Binding the surface of molybdenum cofactor biosynthesis protein B

On bacterial molybdenum cofactor biosynthesis protein B, the binder covers a patch made of a short helix, the loop after it, one face of a longer helix and a nearby strand. The patch mixes charged and hydrophobic side chains with exposed backbone.

The target sequence: MKKPLRVAIITVSDKGHRGEREDRSGKYIMQYFEEKGWEITDYEIVPDEKDMISKKLKSISDNEKADLILTTGGTGFSPRDVTPEATDGVIEKKVPGFSEIIRIGGQKKTPRAILSRGVSGIRKKTLIINLPGSIKGVKDSLELIYRPLPHGIDILTGSDTECGQ

The starting design, a 78-residue minibinder: MSDLDRIERLLHETPARRRILRKNGFIMDMVRRHGGERRARVKALLLLNLAAEAEAIGDRELARAVARAQRNLRRAAQ

Modelled complex:
Amino acid sequence: MKKPLRVAIITVSDKGHRGEREDRSGKYIMQYFEEKGWEITDYEIVPDEKDMISKKLKSISDNEKADLILTTGGTGFSPRDVTPEATDGVIEKKVPGFSEIIRIGGQKKTPRAILSRGVSGIRKKTLIINLPGSIKGVKDSLELIYRPLPHGIDILTGSDTECGQ
Amino acid sequence: MSDLDRIERLLHETPARRRILRKNGFIMDMVRRHGGERRARVKALLLLNLAAEAEAIGDRELARAVARAQRNLRRAAQ
Repeated sequence: MKKPLRVAIITVSDKGHRGEREDRSGKYIMQYFEEKGWEITDYEIVPDEKDMISKKLKSISDNEKADLILTTGGTGFSPRDVTPEATDGVIEKKVPGFSEIIRIGGQKKTPRAILSRGVSGIRKKTLIINLPGSIKGVKDSLELIYRPLPHGIDILTGSDTECGQ
Repeated sequence: MSDLDRIERLLHETPARRRILRKNGFIMDMVRRHGGERRARVKALLLLNLAAEAEAIGDRELARAVARAQRNLRRAAQ
């Protein structure tokens, strides 16, 4: 029996955390990965507070609750936008290709994509990628980054086996 | 009436509870779309979130309904 790949979704939103806004972006991410056969192992809306974001990222990665953490929100220019800084504080290995393609590939569809300060990296055996907050940004980002994710995760967790003869 | 139906009815009763519903309604819909082990796992996730929300607002009635659902889910998995 093959174990599904596991994803945790963290929405960073003051208004979402207070229940004052529907989390359309988080919903889209959950549906996307569910349709791809992944297990959703965590979903939470946290406020735009650096320490709370970092604590949640560490809790998931250090307890091996997911292979992939996707954040959405808090990557822009607002004084409250601190998701990249919270993420930088917890990653152990930078994996910049995901955030680079989100910006450069995304700008071909939406010029605002280059305004994202999102980052991506590894903590323990968990890959962490910051996604934009808007649902269009999330949709564009997922299409750009998805293809290598299953293979990269297999390598990260040690479940990828060399194809032998 | 299922545990989830009871919890959903409670979540509509006050403004504070409706805010919790807004945060978690999508996960509730996911539980209803699935069966088997996948349903059980998504339901466990939902109930953990609802328990934390009920505690955060001091809502003992909601907390008790969620705790009952958690116990029933654990028994069904045994």

Helix 2 of the binder lies across the target's H17 to E22 stretch and the longer helix, which carries K27, M30, Q31 and E34. Binder helix 3 follows the target from E39 into the strand at D42 and Y43. All structures and outcomes here are model predictions, not experimental results. Each candidate is made from, and compared with, the best design so far, called the parent sequence. Mutations are always in the binder.

The first candidate carries N49→H in helix 3 and is predicted to bind more weakly. The asparagine hydrogen-bonds to the backbone of target Y43. A histidine ring may be unable to reproduce that geometry, but the candidate cannot be placed confidently on the target, so its contacts are unknown.

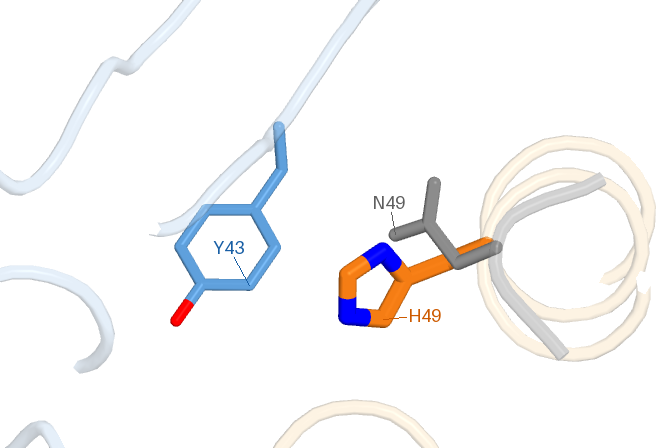
N49→H beside target Y43, with the old side chain gray, the new one orange and the target's residues blue. Dashes in these pictures mark polar contacts in a single prediction; the discussion ignores those that don't recur across predictions.

R19→E, in helix 2, is far inferior by the score. The arginine rests against target G19, while the glutamate version has no dependable modelled position. Target E20 and E22 lie just beyond G19, so the reversed charge may be repelled by this acidic loop.

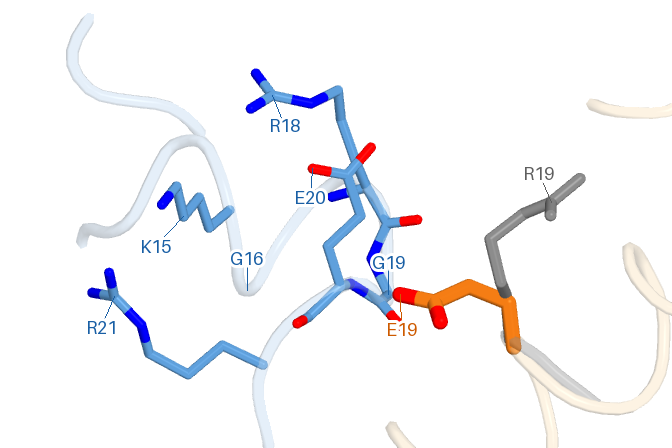
R19→E laid onto the parent's pose, with target K15, G16 and R18 to R21.

With R33→E, further along helix 2, predicted binding is essentially unchanged. The salt bridge to target E34 disappears, and the glutamate only grazes target Q31. Binder R38 meanwhile gains a hydrogen bond to the backbone of target E34, so the bridge may be either dispensable or compensated. The starting design remains the parent sequence.

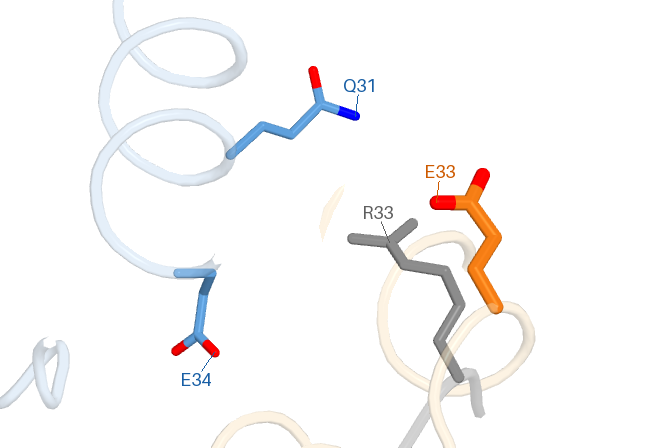
R33→E with target Q31 and E34.

The candidate with L48→R, in helix 3, is predicted to bind much more tightly. The leucine has no lasting contact with the target, whereas arginine hydrogen-bonds to the backbone of target T41. Its length and polar tip plausibly give helix 3 another anchor beside the strand. Binder F26 also shifts from target Q31 onto G26 and Y43. This candidate becomes the parent sequence.

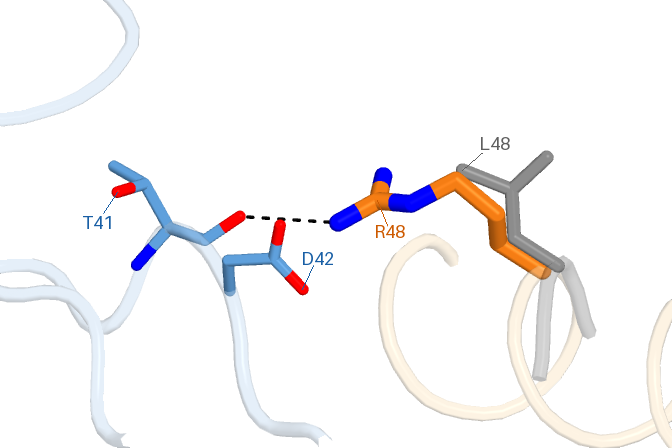
L48→R with target T41 and D42.

I27→F, in helix 2, makes predicted binding much weaker. Both side chains sit against target M30 and Y43, but their neighbours fare differently. With the ring present, binder F26 leaves target G26 and Y43 for Q31, and the binder's M30 loses the target's M30. The extra bulk appears to disturb the surrounding packing.

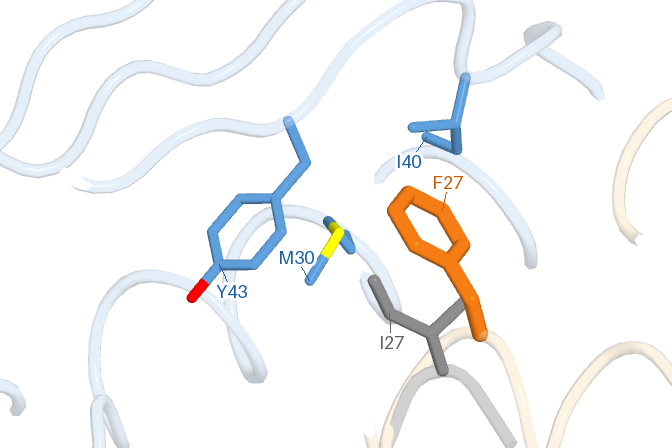
I27→F with target M30, I40 and Y43.

Back in helix 3, N49→W is far inferior by the score. Tryptophan lies against target Y43 but gives up the hydrogen bond to its backbone, and binder R22 slips off target R21 and E22. Together with the histidine result, this suggests that the strand is better served by a small, well-placed amide than by a ring.

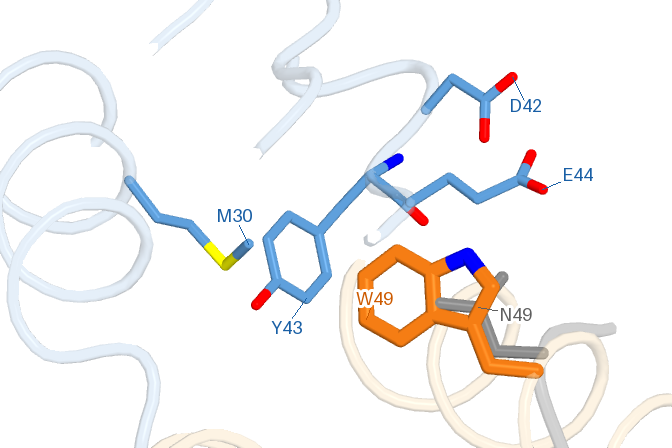
N49→W with target M30, D42, Y43 and E44.

R19→L gives a candidate predicted to bind far more weakly. Leucine still touches target G19, so that contact alone does not account for the value of arginine. The missing positive charge may matter beside the acidic loop. Elsewhere, binder R22 loses target R21, and binder F26 trades target G26 and Y43 for Q31.

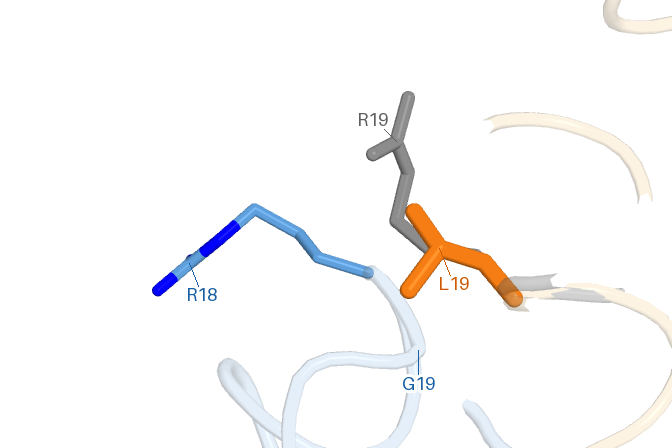
R19→L with target R18 and G19.

The next candidate combines I27→V in helix 2 with R41→P in helix 3, and by the score it is greatly inferior. Valine keeps the contacts with target M30 and Y43, and proline keeps the one with target E39, so the contacts do not explain the loss. Proline tends to disrupt helices and valine fills less space than isoleucine, but neither mutation can be blamed separately.

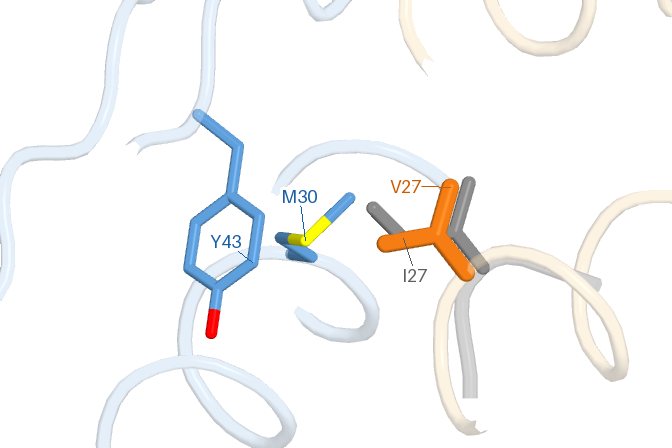
I27→V with target M30 and Y43.

With I27→W, the binder is predicted to bind much more weakly. Tryptophan keeps target Y43 but leaves M30 for I40 and D42, while binder F26 again loses target G26 and Y43. New polar contacts from binder R33 and R38 do not make up the difference. As with phenylalanine, a large ring seems a poor fit for the space that isoleucine occupies.

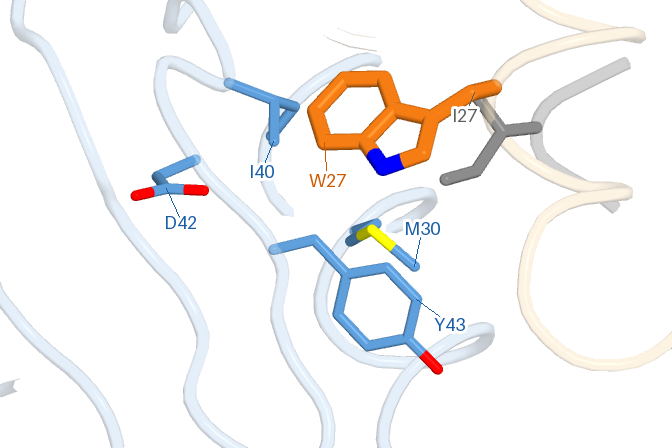
I27→W with target M30, I40, D42 and Y43.

H34→R, in the loop between helices 2 and 3, is superior by the score. Histidine hydrogen-bonds to target E34, while arginine lies against that glutamate and forms a salt bridge. Arginine stays charged at neutral pH, where histidine is mostly uncharged, which probably makes it the better partner. Binder L45 also gains contact with target M30. The parent sequence now carries both R48 and R34.

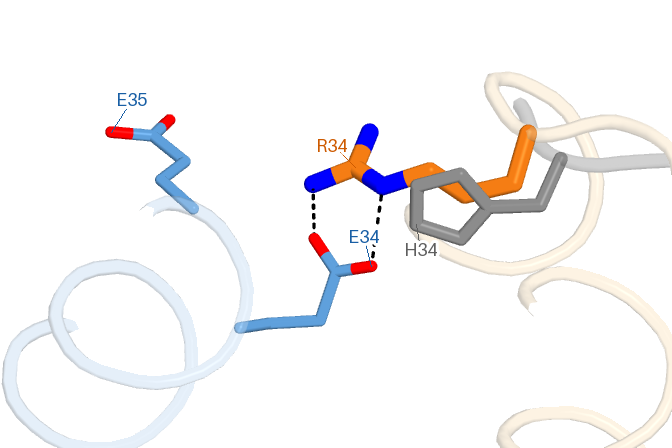
H34→R with target E34 and E35.

The R19→W candidate is predicted to bind far more weakly. Tryptophan retains the contact with target G19 and extends it to E20, so touching more of the loop is evidently not enough. Acidic, aliphatic and aromatic replacements all lose ground here, which is consistent with a need for positive charge.

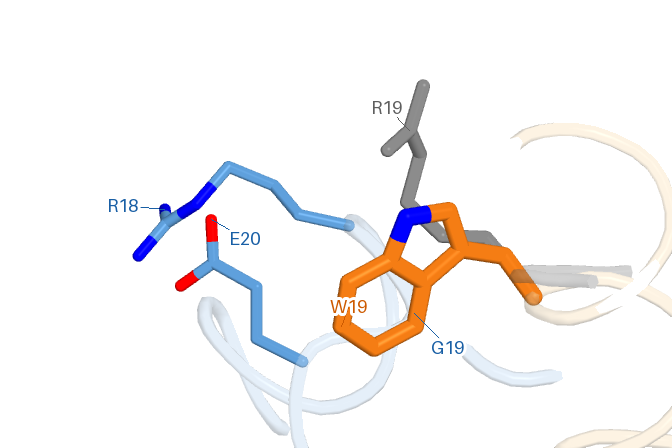
R19→W with target R18, G19 and E20.

Making K23→W and F26→M together in helix 2 yields a candidate far inferior by the score. In the parent sequence, K23 hydrogen-bonds to the backbone of target H17 and lies against H17, G19 and I45, while F26 covers target K27, M30 and Y43. No trustworthy arrangement emerges for the new complex. Losing either the slender lysine or the phenyl ring could be responsible, and this pair cannot separate them.

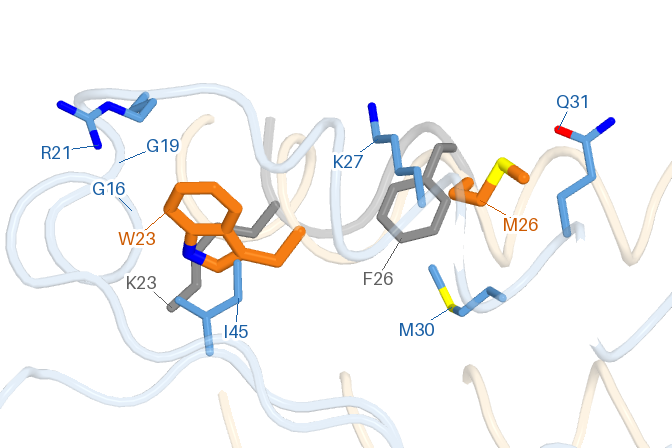
K23→W and F26→M with target G16, G19, R21, K27, M30, Q31 and I45.

F26→D, on its own, is predicted to bind much more weakly. The phenylalanine covers a largely nonpolar surface formed by target M30, Y43 and presumably the hydrocarbon stem of K27. The model cannot settle the aspartate candidate on the target. A short, charged side chain would likely leave that surface poorly covered and be costly to remove from water.

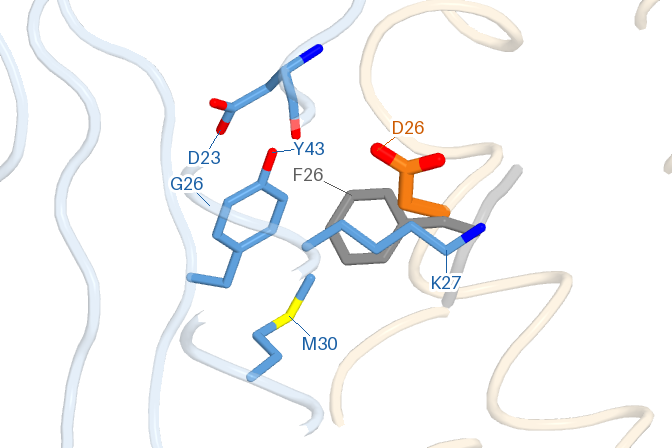
F26→D with target D23, G26, K27, M30 and Y43.

E8→D in helix 1 and V42→L in helix 3 together give a candidate predicted to bind more tightly. Position 8 makes no sustained target contact with either side chain. At position 42, valine only brushes target E34, whereas the longer leucine settles against it. That packing is a plausible source of the gain, though neither mutation is tested alone. Both enter the parent sequence.

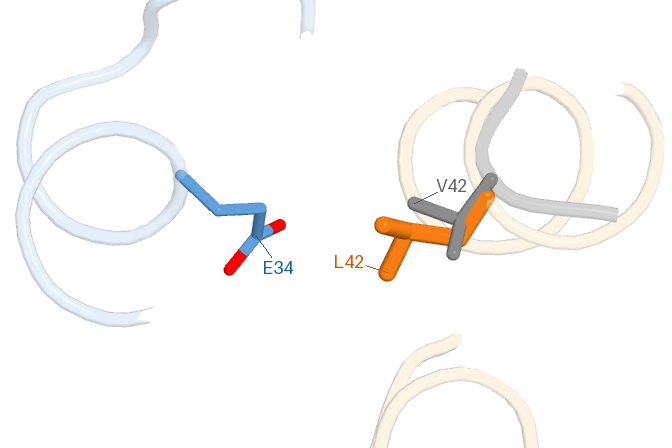
V42→L with target E34.

The pair R22→Q and K23→Q, in helix 2, is far inferior by the score. Binder R22 hydrogen-bonds to the backbone of target G19 and lies along G19, R21 and E22, but its replacement merely skims G19 and E22. Binder Q23 finds the backbone of target G16, giving up the lysine's bond to target H17 and its packing. Shorter reach and lost charge may both contribute, with the share of each position unresolved.

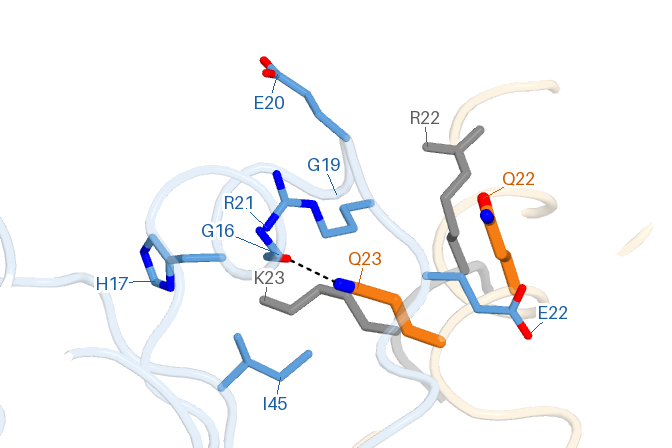
R22→Q and K23→Q with target G16, H17, G19 to E22 and I45.

With L42→R, predicted binding becomes much weaker. Leucine rests on target E34, and although an arginine might seem a natural partner for glutamate, this candidate has no reliable placement from which to read contacts. Binder R34, R38 and R41 are already nearby, so another arginine may crowd the site with bulk and like charge. The parent sequence keeps L42.

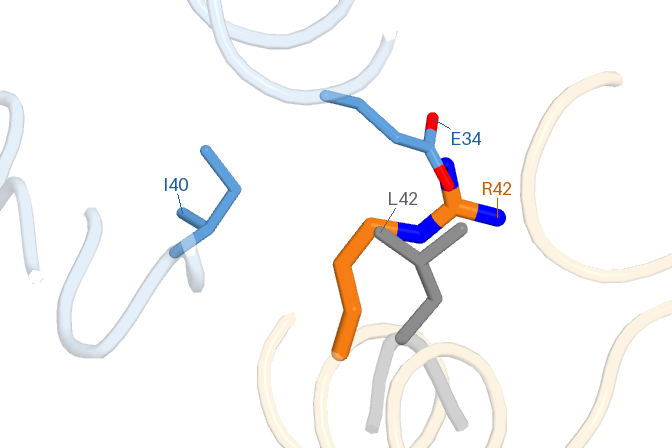
L42→R with target E34 and I40.

The best design of the series carries E8→D, H34→R, V42→L and L48→R. It is predicted to bind much more tightly than the starting design, and its interface is modelled with confidence.

Its sequence: MSDLDRIDRLLHETPARRRILRKNGFIMDMVRRRGGERRARLKALLLRNLAAEAEAIGDRELARAVARAQRNLRRAAQ

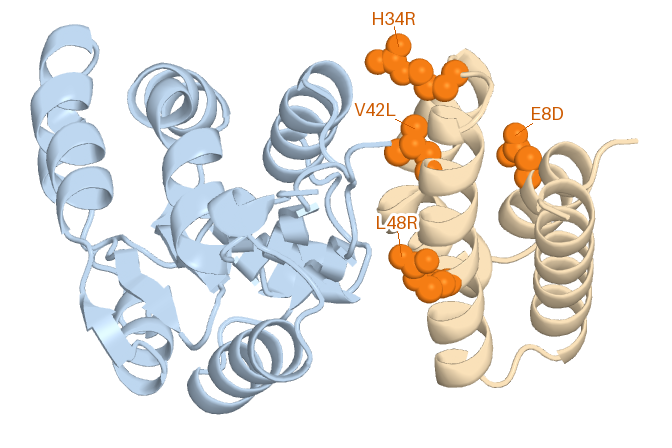
The whole final complex, with the target pale blue, the binder pale orange and the side chains that differ from the start as orange spheres.

The predictions favor a hydrophobic centre flanked by positive charges and hydrogen bonds to the target's backbone. At the centre, binder F26, I27 and L45 cover target M30 and Y43, with an aromatic ring at 26 and a medium-sized branched side chain at 27. Over the target's H17 to E22 stretch, the preference is for long, positive side chains at binder positions 19, 22 and 23, although the last two are changed only in paired mutations.

Along the strand, the predictions favor binder R48 and N49, whose polar tips reach the backbone of target T41 and Y43 respectively. Around target E34, the best design places salt bridges from binder R34 and R38 and packing from L42, while binder position 33 tolerates a charge reversal in the starting design.

The changes they disfavor are removing the positive charge at binder position 19, putting an acid at 26, placing rings at 27 or 49, and adding arginine at 42. Proline within helix 3 is also suspect, though it is never tested alone.